# Mutating an antibody Fv against a DUF3862 domain-containing protein from Agathobaculum faecis

Target sequence: MIIWLLWTSFSPFSSNIKDDGLVTLSEYNSIQNGMTYSEVIDIFGSDGENLSSVTIGDEQYHTEIYSWDGNGSLGANCNITFQGGKVVAKAQIGLE

Starting Fv, numbered sequentially along each chain: VH: QVQLQQSRAELARPGASVKMSCKASGYNFKHWSIQWVKQRPGQALEWIGYISPRSGNTKNNQKFKDKATLTADKSSSTAYMQLSSLTSDDSAVYYCARRIYGFGYWGQGTTLTVSS VL: DIVLTQSPAILSVTPGDSVSLSCRASQSIGRHLHWYQQRSHESPRLLITYASKLLSGIPSRFSGNGSGTDFTLNINSVETEDFGMYFCQQIDLLITTFGGGTKLEIK

Predicted complex (target, then binder):
């Protein structure tokens, strides 16, 4: 018996995860201000790519922008801006 | 099923370098970072860093900035960690992991022994 | 960096005892704390995510609570397979820290 098969016995969380990791417009629209990165990737089903990271003064103003590839037109994507670890802005192009 | 298969145990001399691997299967490798973790015998888990397979971008714990070099090969769905200038303090089990929620998926670990 | 402090470092108990393991964060992390079990010679296993959400397949004798800076892992009626190390973890934007661990051992 494969040890991996025993360890990966089926979880409700695992069965809900998208395989392709491409963000849909519906998933993007469900992102709200105040969400954490963890909550965002639980919805998107993939890690983001860090585009920038800056801290001005206090850690509560630490700002990072992450990008995800999207489902839809060629080059569809979105960006989510986190400040102090929480969503403060989002933008998308071409998502479906 | 998601699986992270790590390379076999390594024995090395002080001052050498080693490169260990983490082969991923059961998911789209380029869309999830690979996390690396160190654990000395009987000790806590230490986060080393991550690599984004999509871009090759990395982030390391400052403690490991000059020790660990993280790379990935999308065509083989394999992440790598090279440890340089080995000392006895580098003797540990090294894990790769993938985030979902917390670290939901872990490799079986690669044991590194550094001895004279 | 966020420091996670676990206590006690070692907890010696008899099977059937109920126990609580503590994890304290150096600053508020909301509910973004995860708990792991690690048996001897095994990889860590995720038990609880988001302070209190028990993963499928984890026995219901495990539970977690807390928010902000103070978190607790509870094991109601410890069984022999529960002995080992327990770690807490926080993750912020892909960057993580682990607590020092609590060893749960047989008295």

Every structure and binding outcome here was computed, and nothing was measured in the lab.

## Heavy-chain R54K/S55N with light-chain D92F

This design outperformed the starting Fv in silico and became the template. Heavy-chain Arg54 had formed a salt bridge with target Asp69, whereas the shorter Lys54 hydrogen-bonded to target Ser46 and the Asp47 backbone. Heavy-chain Asn55 gave up the serine's hydrogen bond to target Glu49, and heavy-chain Arg99 gained a salt bridge with target Asp42.

Light-chain position 92 made no stable contact before or after, although removing a carboxylate may have suited this acidic target. No single mutation could be credited.

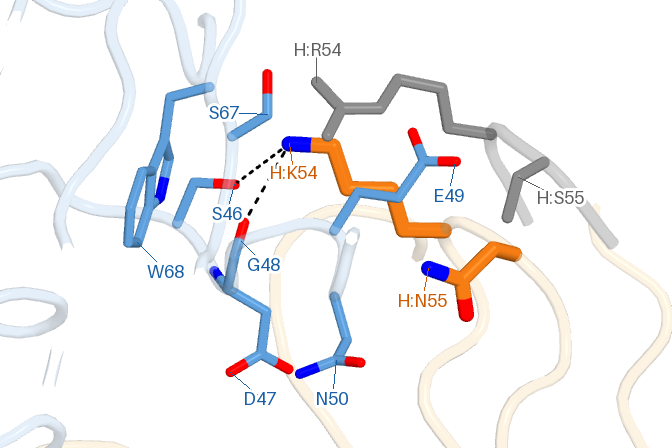
Heavy-chain R54K/S55N near target Ser46, Asp47 and Glu49, with old side chains in gray, new ones in orange and target residues in blue. The close-ups each come from a single predicted structure, whose polar contacts are dashed; the text goes by what most predictions agree on, which may be fewer bonds.

## Heavy-chain N28A

N28A was predicted to be harmless, with no real gain either. Asn28 had hydrogen-bonded through its backbone to target Asp19, and alanine simply rested against that residue. The amide side chain appeared dispensable, and the template stayed as it was.

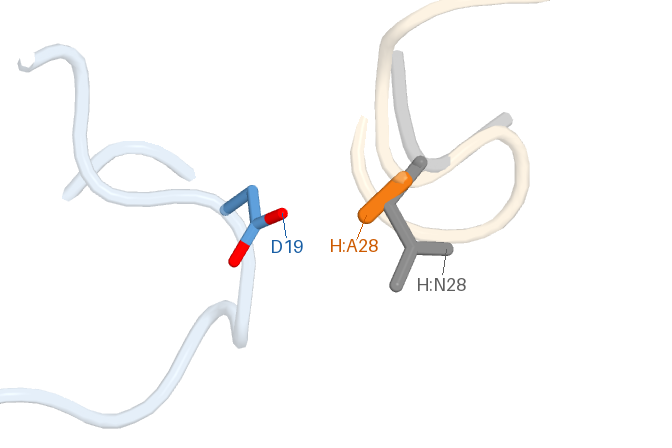
Heavy-chain N28A beside target Asp19.

## Heavy-chain H31G with light-chain I91E

The pair underperformed in silico and was dropped. Heavy-chain His31 had hydrogen-bonded to the backbone of target Asp19 and lain against Asp20, Gly21 and Ser46. Glycine retained only the main-chain hydrogen bond to target Asp47. Light-chain Glu91, like the isoleucine, merely grazed target Ser38, while heavy-chain Arg99 lost its hold on that serine. Either the missing ring or the added negative charge could have been responsible.

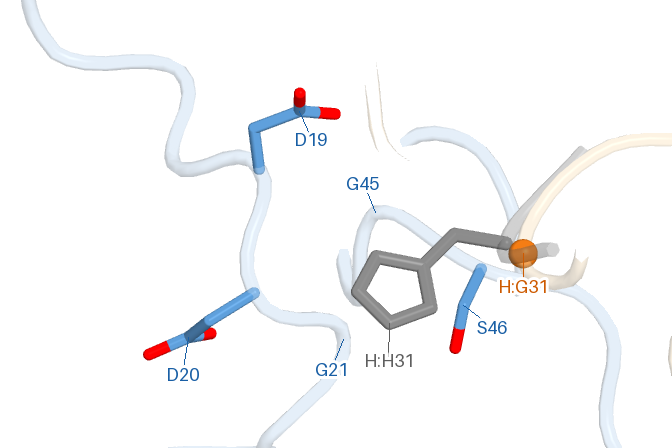
Heavy-chain H31G near target Asp19, Asp20, Gly21 and Ser46.

## Heavy-chain H31G

On its own, H31G made the modelled interface deteriorate, so histidine stayed. The same side-chain contacts vanished, and the Fv shifted on the target. Heavy-chain Lys54 traded its hydrogen bonds to target Ser46 and Asp47 for a salt bridge with Asp69. In this template, the histidine ring seemed to help hold the pose.

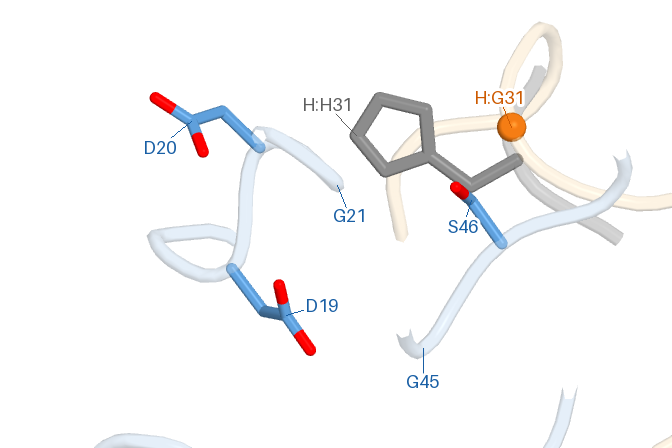
Heavy-chain H31G with target residues Asp19 to Gly21, Gly45 and Ser46.

## Light-chain H32D

The modelled interface improved with H32D, and this design became the template. His32 had hydrogen-bonded to target Thr36 and leaned on Glu39. Aspartate kept the Thr36 bond and added one to target Ser38. Both target residues lie at the start of a helix, where hydroxyls and free backbone amides often welcome a small acceptor, which may explain why an acid worked here.

Nearby, light-chain Tyr50 settled against target Ser38. Heavy-chain Arg99 moved against target Tyr37 and lost its salt bridge with Asp42.

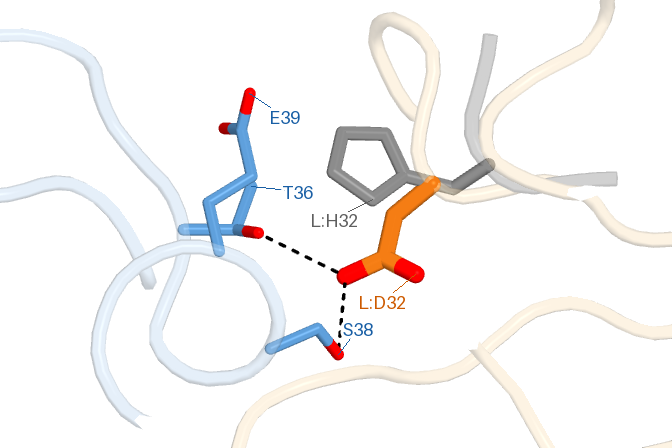
Light-chain H32D beside target Thr36, Ser38 and Glu39.

## Light-chain D32K/S56M/I91Q

This combination was predicted to be very harmful and was discarded. No reliable pose emerged, so there were no new contacts to read. In the template, light-chain Ser56 and Ile91 had only brushed the target, while Asp32 bonded to target Thr36 and Ser38. Replacing that short acceptor with a long cation was the obvious suspect, though the design did not isolate it.

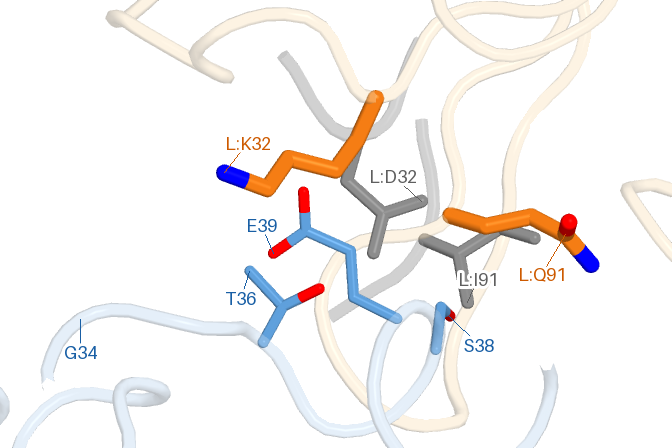
Light-chain D32K/I91Q with target Gly34, Thr36, Ser38 and Glu39.

## Light-chain Y50F

Y50F underperformed the template in silico. Tyr50 had hydrogen-bonded to target Asp42 and to the backbone of Ser38 and Glu39. Phenylalanine, lacking the hydroxyl, lost all of these bonds and touched only Glu39. The hydroxyl therefore looked like a real anchor on this polar helix, and tyrosine was retained.

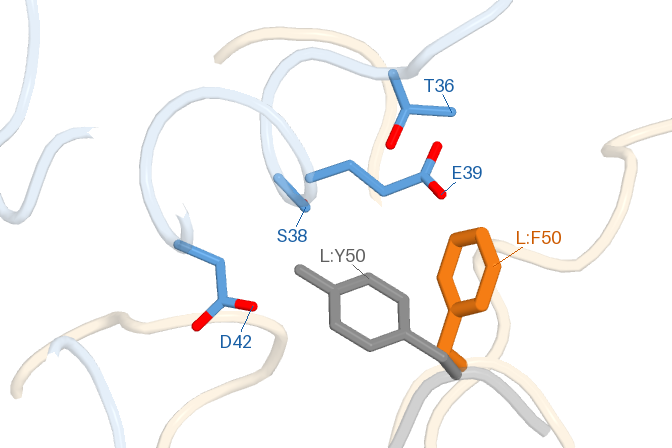
Light-chain Y50F near target Thr36, Ser38, Glu39 and Asp42.

## Heavy-chain N28R

The modelled interface was essentially unchanged by N28R, which was not carried forward. Like asparagine, arginine lay against target Asp19 and hydrogen-bonded to its backbone, but it formed no salt bridge. Together with the alanine result, this suggested a tolerant position where a nearby acid did not automatically reward a positive charge.

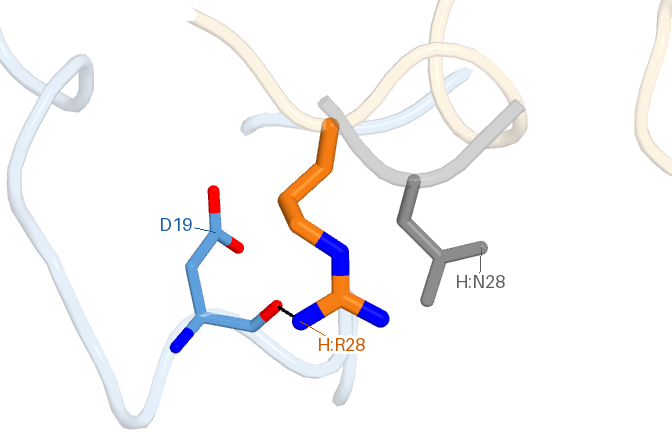
Heavy-chain N28R beside target Asp19.

## Heavy-chain H31Q/G104V

These mutations underperformed badly in silico, and neither was kept. Heavy-chain Gln31 reproduced the histidine's contacts with target Asp20, Gly21, Ser46 and Asp47. Val104, in CDR-H3, lost the glycine's faint touch on target Phe13. Heavy-chain Tyr101 also lost its backbone hydrogen bond to target Asp42, and light-chain Asp32 let go of target Thr36. A branched residue replacing glycine may have distorted CDR-H3, but G104V was not tested alone.

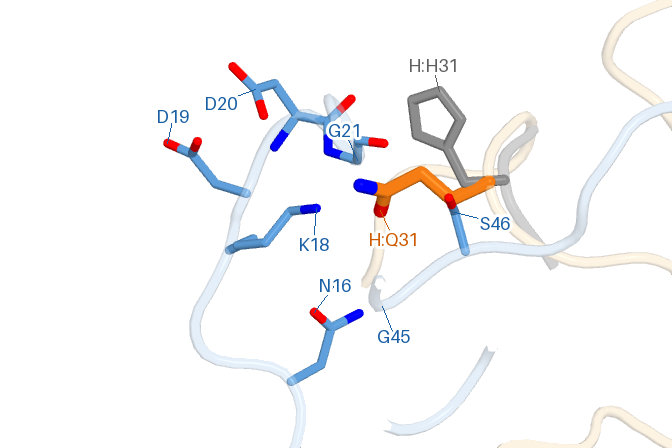
Heavy-chain H31Q near target Asp19, Asp20, Gly21 and Ser46.

## Light-chain D32N/F92Q/L93W

The modelled interface deteriorated with this set, leaving the template in place. Light-chain Asn32 lost the aspartate's hydrogen bonds to target Thr36 and Ser38. Light-chain Phe92 lay on target Gly84 and Gly85 in the template, and glutamine did not maintain that contact.

Light-chain Trp93 kept the leucine's contacts with target Glu64, Phe82 and Gly85 and reached Tyr66, but neighboring Leu94 lost Tyr66. The larger ring may only have displaced a neighbor, and the blame could not be divided among the mutations.

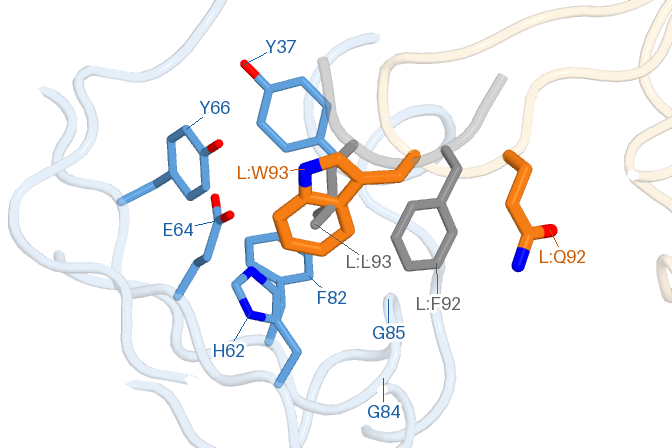
Light-chain F92Q/L93W near target Glu64, Tyr66, Phe82, Gly84 and Gly85.

## Light-chain R31S

R31S was predicted to be neutral, and the template kept its arginine. Arg31 had formed a salt bridge with target Glu39, while serine made no lasting contact. The ion pair apparently contributed little, as is common when water competes for both charges.

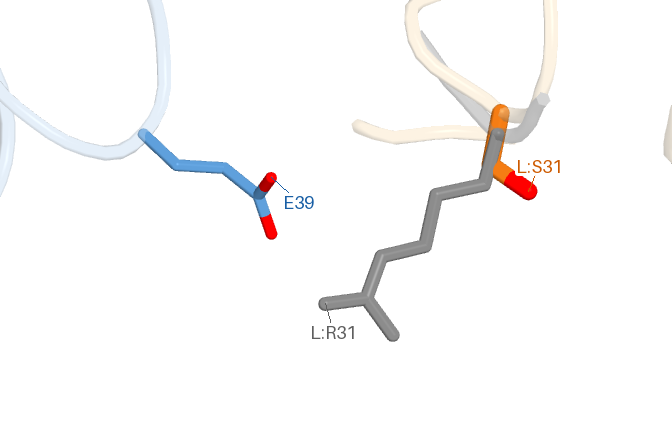
Light-chain R31S beside target Glu39.

## Light-chain F92W

With F92W, the modelled interface deteriorated sharply, so phenylalanine stayed. Tryptophan covered the same target residues, Gly84 and Gly85, while light-chain Asp32 lost its hydrogen bond and packing with target Thr36. The bulkier indole may have disturbed the neighboring loop, but the contacts did not fully explain so large a drop.

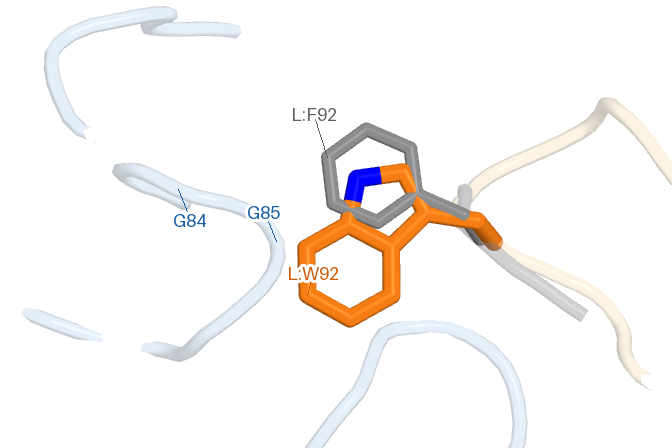
Light-chain F92W against target Gly84 and Gly85.

## Heavy-chain Y27G

Y27G was predicted to be harmful and was set aside. Tyr27 had only skimmed target Asp19, so losing that contact explained little. An aromatic residue here commonly supports the fold of CDR-H1, and glycine may have left the loop too loose.

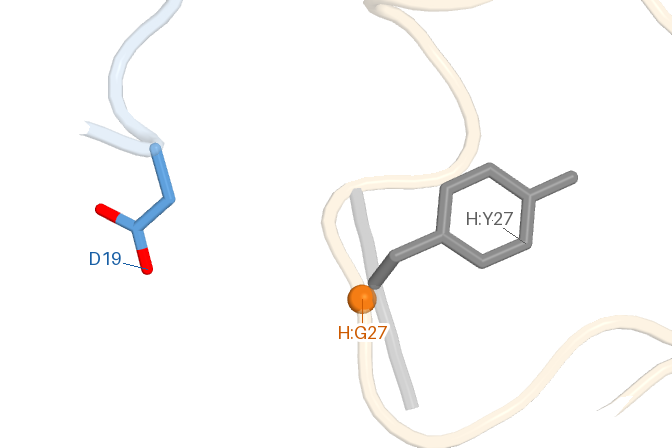
Heavy-chain Y27G near target Asp19.

## Heavy-chain I100R

I100R outperformed the template in silico and replaced it. Ile100 had rested on target Ile17. Arginine instead lay along target Asp42 and hydrogen-bonded to its backbone. That residue sits near the end of a helix, where exposed carbonyls tend to suit a positively charged donor.

The pose shifted as well. Heavy-chain Trp32 gained a hydrogen bond to the target Gly45 backbone and contact with Asp47, and heavy-chain Lys54 paired with target Asp69. Heavy-chain Tyr105 lost contact with target Phe13.

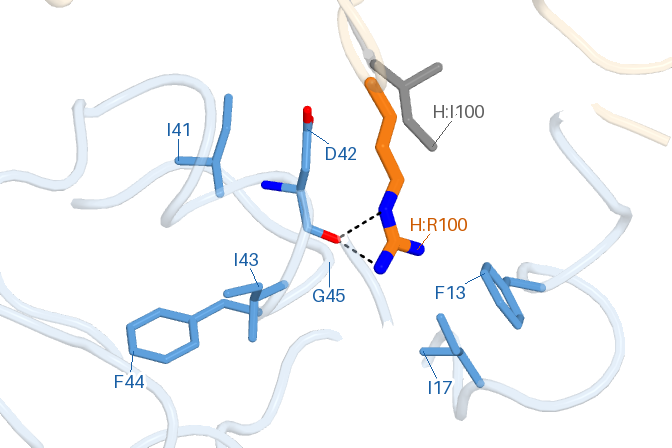
Heavy-chain I100R near target Ile17, Ile41, Asp42 and Gly45.

## Heavy-chain H31G with light-chain I29V

This pair was predicted to be helpful and was carried forward. Heavy-chain Gly31 again gave up the histidine's contacts with target Asp20, Gly21 and Ser46, keeping the main-chain bond to Asp47. Light-chain position 29 had no stable target contact as either isoleucine or valine.

The contacts did not explain the gain. H31G had hurt in an earlier template, before light-chain Asp32 and heavy-chain Arg100 arrived, so the altered pose may have made the ring unnecessary. Valine could also have helped by adjusting CDR-L1 from within.

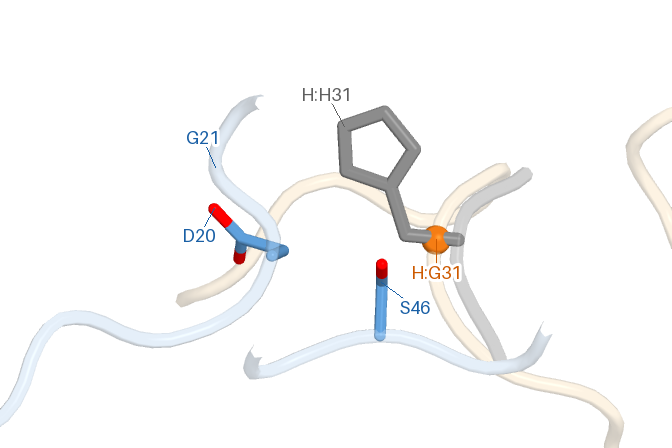
Heavy-chain H31G beside target Asp20, Gly21 and Ser46.

## The resulting Fv

The best design overall carried heavy-chain H31G/R54K/S55N/I100R and light-chain I29V/H32D/D92F. It outperformed the starting Fv in silico by a wide margin, with a confidently predicted interface.

Its sequence was: VH: QVQLQQSRAELARPGASVKMSCKASGYNFKGWSIQWVKQRPGQALEWIGYISPKNGNTKNNQKFKDKATLTADKSSSTAYMQLSSLTSDDSAVYYCARRRYGFGYWGQGTTLTVSS VL: DIVLTQSPAILSVTPGDSVSLSCRASQSVGRDLHWYQQRSHESPRLLITYASKLLSGIPSRFSGNGSGTDFTLNINSVETEDFGMYFCQQIFLLITTFGGGTKLEIK

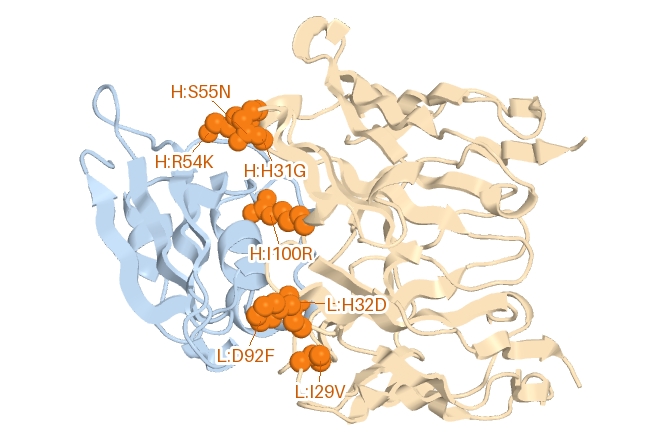
The whole final complex, with the target in pale blue, the Fv in pale orange and the side chains that differ from the start as orange spheres.

## What this target wants from a binder

The predictions favored well-placed hydrogen bonds along the target helix around Ser38 to Asp42. That meant aspartate at light-chain 32 for target Ser38, tyrosine with its hydroxyl at light-chain 50, and arginine at heavy-chain 100. In the final model, Arg100 bonded to the backbone of target Lys18 and Asp42 and joined heavy-chain Arg98 in salt bridges to target Asp19. Heavy-chain Arg99, never mutated, engaged target Tyr37, Ser38 and Ile41.

Around that center, heavy-chain residues 31 to 33 held the target stretch from Gly45 to Asp47, through main-chain bonds and the Trp32 ring, and Lys54 met target Asp69. Light-chain Phe92, Leu93 and Leu94 supplied moderately sized hydrophobic side chains for target Tyr37, Tyr66, Phe82 and the Gly84 to Gly85 turn. Heavy-chain Tyr101 and Tyr105, with light-chain Leu55, covered target Pro12 and Phe13.

The predictions disfavored tryptophan at light-chain 92, phenylalanine at light-chain 50 and glycine at heavy-chain 27. Lysine or asparagine at light-chain 32 and valine at heavy-chain 104 were suspect, though seen only in combinations. Heavy-chain 28 and light-chain 31 tolerated the changes tried, while glycine at heavy-chain 31 was favored only in the later template, alongside light-chain Val29.